The target is a DUF306 domain-containing protein from Bosea, or possibly one domain of it: MRLNQFLSGCALSIACLVASQAAPAADRLQGAWVTDATTCDTVFSKRNGQFTLKRDAEGWSGFIVSGKRVRGTNASCNLVSSKQKGDVLTFLLNCADKMIFQTVSVSVRFESDDRIVRFDPEFPEVETTYKRCSR

The starting design is a 70-residue helical minibinder: SEELRRLVRKPAQLIKRAPNRALPEALAKAFVRKARSEGFSADEIIEVLYELRDEMSEEAFEILLRYARQ

Computed backbone of the complex, before any changes:
């Protein structure tokens, strides 16, 4: 057996490249979120630790972030990019509704890991607070 | 004006994705305040709302019109 053939290089190259795949802005938004005006049990069903939106939940009263997908009651969106400035995270969504694609910009301010304020920069005084639904 | 048309279209789209029934009212109020601060009269706002009526939901039109008249 030639020891040099088993020690040739493959392990070193692969390990270094994998570490750069983090998506830090999306990590903080992962999970299920509901407005302060209602409860997680009103908007979501939970099974095996997974949330799903109830069919009768009001529009964007809750949403689920899973990887790059953002789901509300009547729309599914993919996260295109995100940008953080101070405590504000702004993200671009490509939303598909009846085969029409629209790019939507959403801003959130984190008050904590479990509480965010959603707003539009054009009308920043109009805010909606969301809380995280646990497990 | 094209600027006013852009200002009308934005809140109409946001009302479509409102998380509750109170947000459309708050958006309409904020929109009218912004348009008036930029120098548009109530009559100009109302005229553009009627011009763009077919591009928005009946809910959005009625709410925006109600606040434009105040």

The site spans several target strands and loops. One loop presents hydrophobic Phe123 and Val126 among acidic Asp120, Glu122 and Glu125, and binder helices 1 and 2 close around it. The end of helix 1 and the following binder loop reach a neighboring surface around target Trp60. All structures and outcomes here are computed predictions, and none comes from a laboratory measurement.

## Design 1: Along helix 2

As a variant of the starting design, the combination of L23F, A30R and K34L is predicted to be a much weaker binder. Originally, binder Leu23 rests on target Val126, Ala30 on target Glu125, and Lys34 on target Glu122 and Phe123. The variant cannot be placed reliably. Larger side chains at 23 and 30 may crowd the target loop, but this design cannot separate the changes.

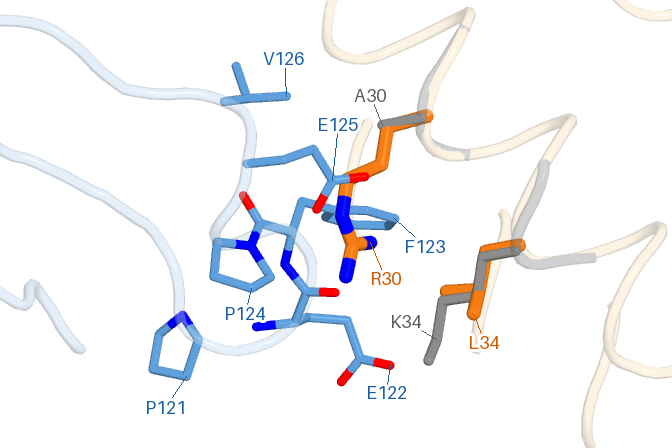
A30R and K34L overlaid on the earlier pose near target Glu122, Phe123 and Glu125, with old side chains gray, new ones orange and target residues blue. In every panel, a dashed line is a polar contact in that particular model; the description keeps to bonds found in a majority of the models.

## Design 2: Both contact helices

When L14F, R17H and F31L are introduced, the modelled complex is weaker. Binder Leu14 and Phe31 both start against target Phe123, while binder Arg17 lies along target Trp60 and Val104. The new pose is uncertain. Swapping the aliphatic and aromatic side chains preserves their hydrophobic character, so shape may be the issue, though the histidine could also contribute.

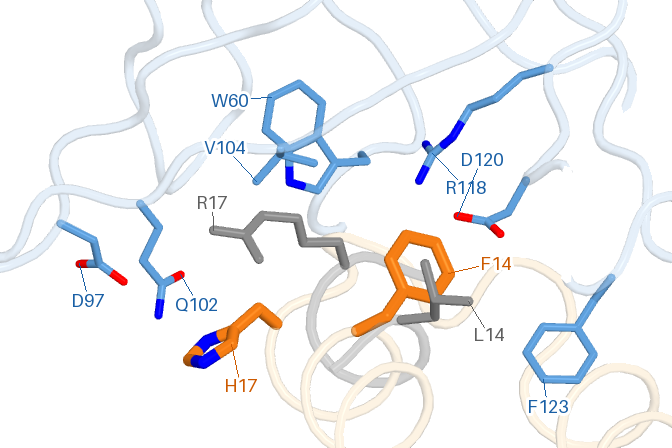
R17H and L14F overlaid on the earlier pose near target Trp60, Val104, Asp120 and Phe123.

## Design 3: Positions 15, 19 and 55

The computed verdict on I15A, P19V and E55I is that they strongly destabilize binding. Of the original binder residues, only Pro19 consistently meets the target, at Thr35, Trp60 and Thr128. No dependable pose emerges. Losing proline may loosen the binder loop, and the other changes could affect the fold.

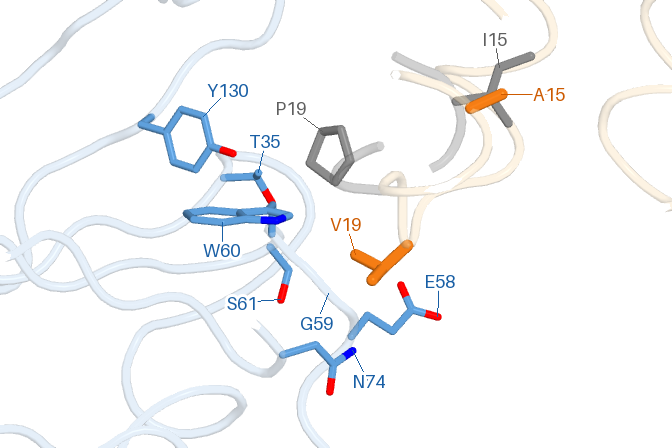
P19V and I15A superimposed on the earlier pose beside target Thr35 and Trp60.

## Design 4: Around the binder loop

Binding-wise, the variant with A18G, N20S and R21Q is predicted to be severely impaired. Binder Ala18 and Asn20 only graze the target, but Arg21 forms a salt bridge with target Glu58. Glutamine lacks that charge, and glycine adds flexibility. Either could matter, although the variant has no trustworthy pose to confirm it.

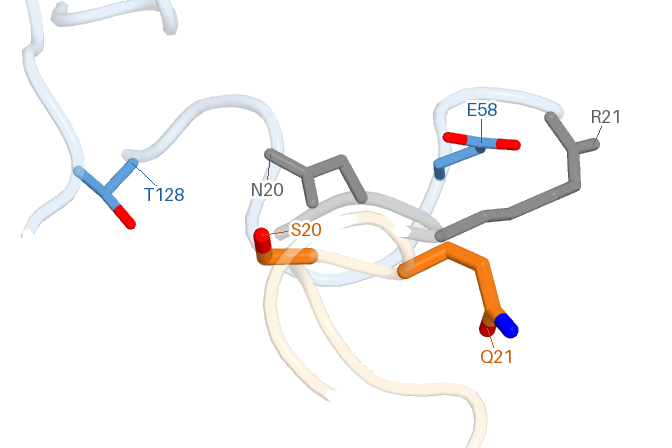
R21Q and N20S overlaid on the earlier pose near target Glu58 and Thr128.

## Design 5: Position 30

The A30L variant's predicted affinity drops sharply. Binder Ala30 sits against target Glu125, and with leucine the complex loses its well-defined arrangement. The likely explanation is that the helix approaches too closely to accommodate a bulky side chain, which also fits the arginine in design 1.

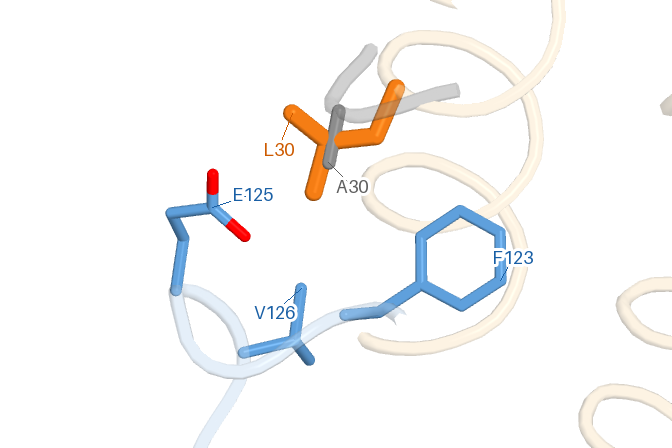
A30L beside target Phe123, Glu125 and Val126.

## Design 6: Position 23

The binder is modified through L23I, and its predicted affinity rises. Both leucine and isoleucine contact target Val126, so the contacts alone do not explain the gain. Isoleucine branches closer to the backbone and may fit the local space better. This becomes the running best, and L23I carries forward.

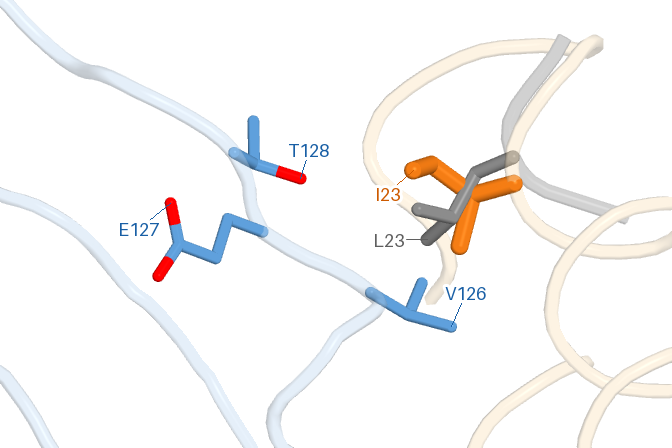
L23I beside target Val126, Glu127 and Thr128.

## Design 7: Position 31

As a variant of the running best, F31V is predicted to bind far more weakly. Binder Phe31 lies against target Phe123, and the valine variant has no reliable placement. A short aliphatic side chain probably cannot replace this contact between aromatic rings, a reading consistent with F31L in design 2.

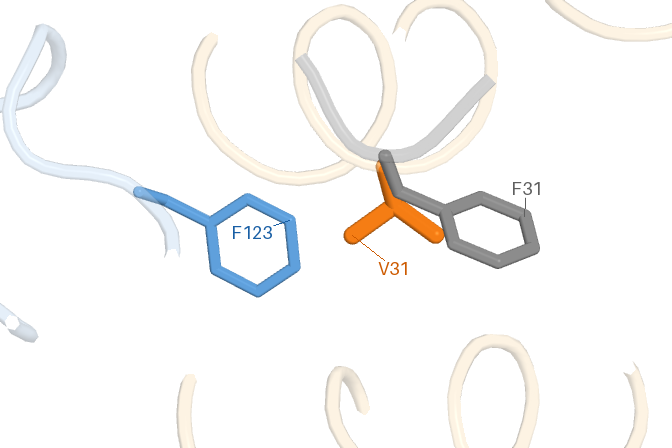
F31V next to target Phe123.

## Design 8: Position 19

When P19F is introduced, the modelled complex is much weaker. In the running best, binder Pro19 touches target Thr128, but where the phenylalanine would sit is unclear. Proline is compact and restricts its own backbone, so the change may both crowd the surface and disturb the loop's shape.

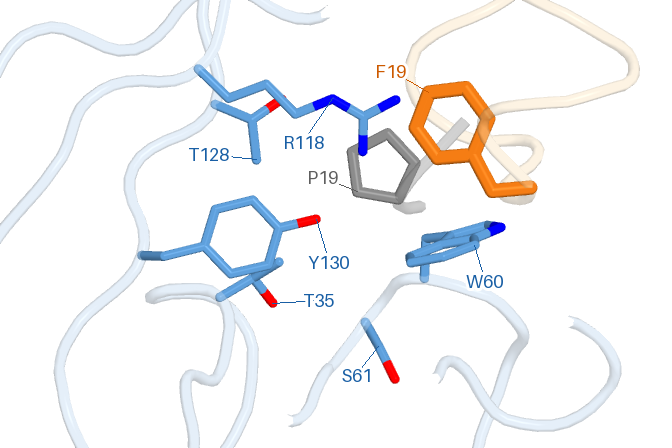
P19F superimposed on the earlier pose among target Thr35, Trp60, Thr128 and Tyr130.

## Design 9: Position 11

For P11I, the computed verdict is that it stabilizes binding. Binder Ile11 keeps proline's contact with target Phe123. Elsewhere in the binder, Lys10 gains a salt bridge to target Glu122 and Pro19 meets target Thr35, while Leu27 leaves target Phe123. Isoleucine supplies the backbone hydrogen-bond donor that proline lacks, which may regularize helix 1. P11I joins L23I in the running best.

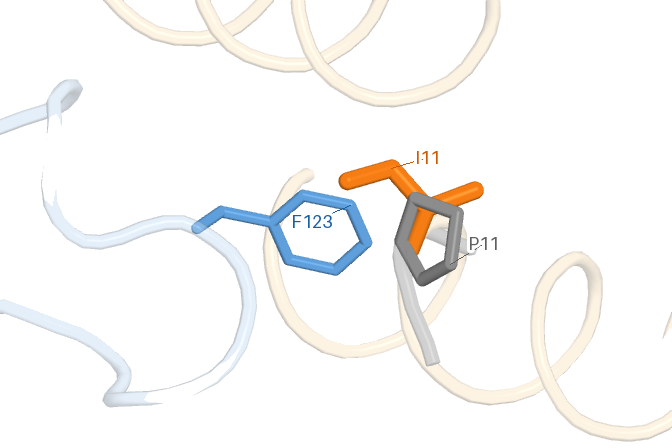
P11I next to target Phe123.

## Design 10: Positions 2, 17 and 24

In the variant with E2A, R17G and P24K, predicted binding improves. Binder Gly17 gives up arginine's contact with target Trp60 and its hydrogen bond to target Gln102, but retains the backbone hydrogen bond to target Arg118. Binder Ile23 also eases away from target Val126. Positions 2 and 24 make no lasting target contact before or after, so the contacts leave the gain unexplained. All three changes carry forward.

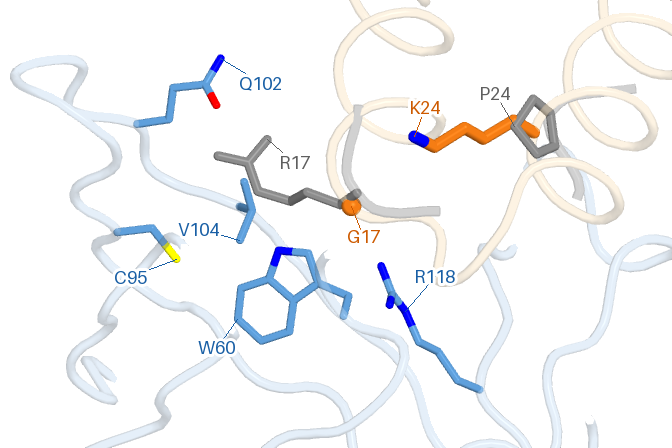
R17G and P24K, with target Trp60, Gln102, Val104 and Arg118.

## Design 11: Positions 17, 23 and 24

With G17R, I23L and K24P together, predicted affinity decreases greatly. Binder Arg17 again hydrogen bonds to target Gln102 and Leu23 meets target Val126. However, the backbone bond to target Arg118 disappears, and binder Phe31 separates from target Phe123. Restoring leucine and proline may shift helix 2, though their effects are not isolated here.

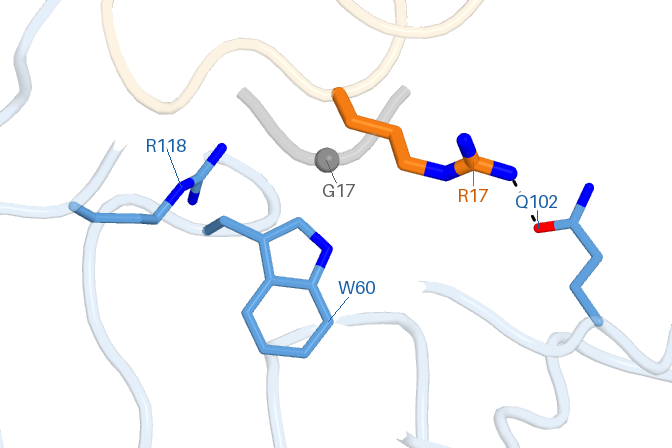
G17R near target Trp60, Gln102 and Arg118.

## Design 12: Position 10

The binder is modified through K10R, and its predicted affinity holds about steady. Binder Lys10 forms salt bridges with target Asp120 and Glu122. Arginine keeps the first and trades the second for a hydrogen bond to the backbone of target Ser105. The exchange appears even, and the running best keeps lysine.

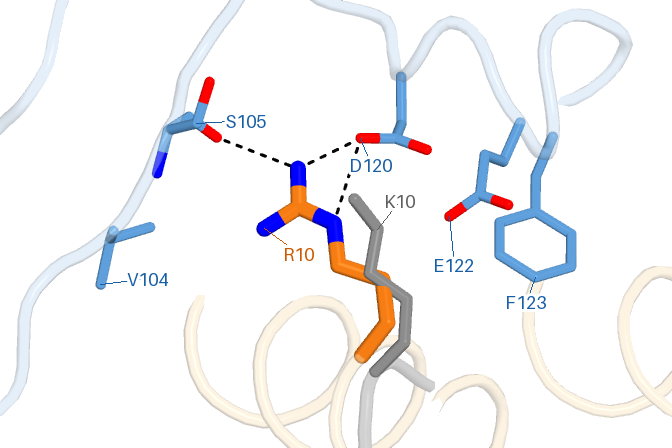
K10R among target Ser105, Asp120 and Glu122.

## Design 13: Positions 7, 10 and 20

Compared with the running best, the variant with L7N, K10R and N20M is a much weaker predicted binder. Binder Met20 gains contact with target Thr35 and Ala37, but Asn7 loses leucine's glancing contact and Arg10 pairs only with target Glu122. Salt bridges from binder Arg6 to target Glu122 and binder Arg33 to target Glu125 also vanish. Since K10R alone is tolerated, suspicion falls on the other changes or the combination.

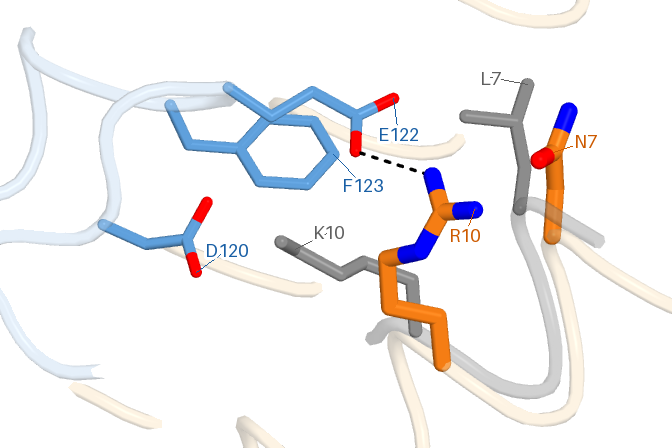
K10R and L7N beside target Asp120, Glu122 and Phe123.

## Design 14: Positions 7, 14 and 20

When L7D, L14V and N20G are introduced, the complex is expected to be weaker. Binder Val14 still touches target Asp120 but no longer reaches target Phe123, and binder Lys10 and Arg6 lose salt bridges to target Asp120 and Glu122, respectively. Shortening residue 14 and placing aspartate near an acidic loop are both plausible costs, apparently not offset by new contacts elsewhere.

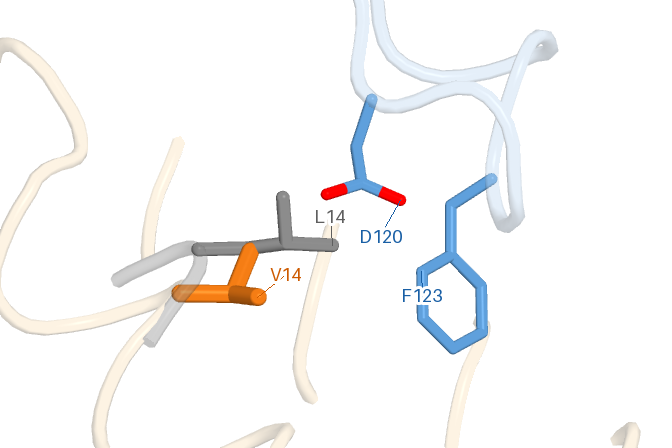
L14V beside target Asp120 and Phe123.

## Design 15: Position 11 again

The computed verdict on I11V is roughly neutral for binding. Valine, like isoleucine, rests on target Phe123. Both are branched and hydrophobic and can donate a backbone hydrogen bond, so isoleucine's extra carbon seems dispensable. Binder Ile11 stays.

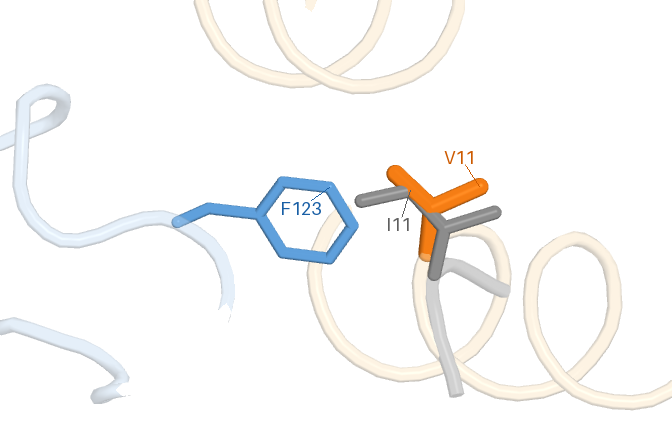
I11V next to target Phe123.

## Design 16: Positions 18, 19 and 34

Binding-wise, the variant with A18M, P19S and K34F is greatly impaired in the prediction. Beforehand, binder Ala18 brushes target Gly59 and Trp60, Pro19 meets target Thr35 and Thr128, and Lys34 lies on target Phe123. The new contacts cannot be assigned with confidence. The result fits a need for proline at 19, though added bulk at 18 or 34 could also hurt.

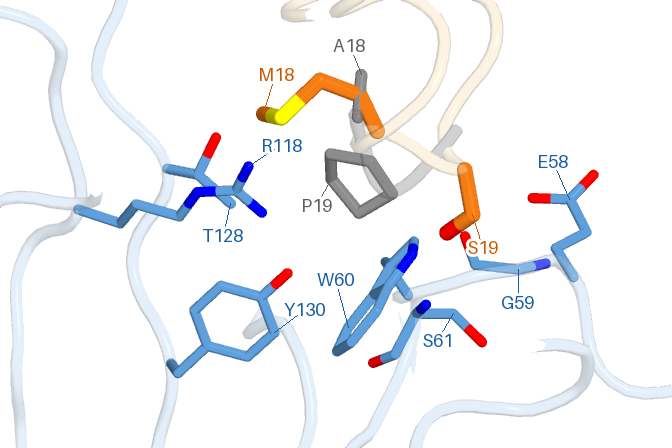
P19S and A18M overlaid on the earlier pose near target Gly59, Trp60 and Thr128.

## Design 17: Position 17

The G17R variant's predicted affinity is essentially maintained. Binder Arg17 regains contact with target Trp60 and Val104 while keeping the backbone bond to target Arg118. This isolated reversal suggests that position 17 alone explains neither the gain in design 10 nor the loss in design 11. The running best keeps glycine.

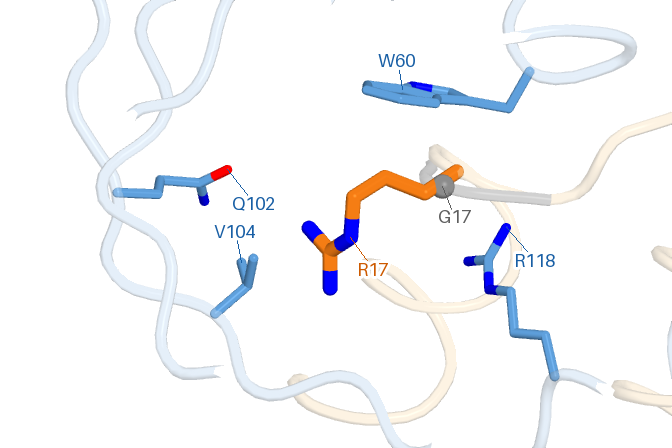
G17R among target Trp60, Gln102, Val104 and Arg118.

## Design 18: Position 7

The binder is modified through L7Y, and its computed affinity stays about level. Tyrosine, like leucine, only skims target Glu122 and Phe123. This edge position seems to have room for a ring without benefiting from one, and the change is not kept.

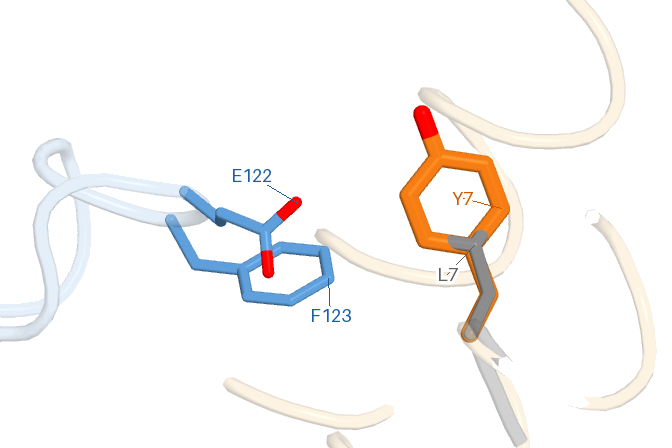
L7Y beside target Glu122 and Phe123.

## What the target wants

The best design overall is design 10, which carries E2A, P11I, R17G, L23I and P24K. Its interface is modelled with confidence, and it is predicted to bind far better than the start.

Its sequence is: SAELRRLVRKIAQLIKGAPNRAIKEALAKAFVRKARSEGFSADEIIEVLYELRDEMSEEAFEILLRYARQ

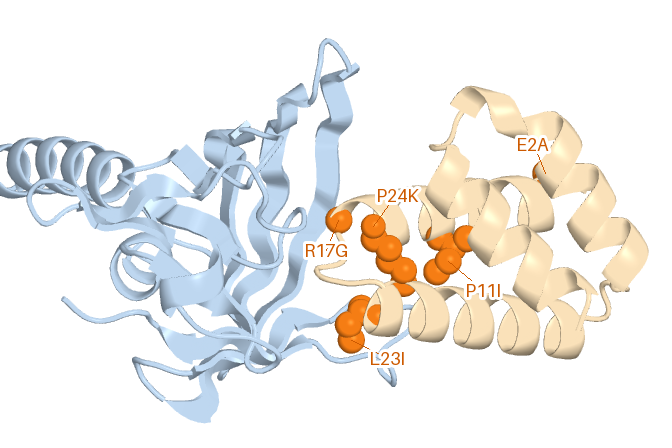
The final complex, with the target pale blue, the binder pale orange and side chains that differ from the start as orange spheres.

The predictions favor a close hydrophobic fit around target Phe123, supplied by binder Ile11, Leu14, Phe31 and the side chain of Lys34. Position 11 does better with isoleucine or valine than with proline, and position 31 prefers its ring. Binder Ala26 and Leu27 cover target Val126, with isoleucine favored over leucine nearby at 23. Position 30 appears to need a small residue against target Glu125.

Around this core, the favored design answers the target's acids with positive charge: binder Arg6 and Lys10 face target Glu122, Lys10 also reaches target Asp120, Lys16 pairs with target Asp97, and Arg33 with target Glu125. Arginine serves about equally at 10. Binder position 17 accepts glycine or arginine, either of which can make the backbone bond to target Arg118, and the loop does best with Pro19 against target Thr35 and Thr128.

The predictions argue most clearly against bulk at binder position 30, shrinking Phe31 and replacing Pro19. Less certainly, because those changes come in groups, they discourage shortening Leu14 or placing asparagine or aspartate at 7.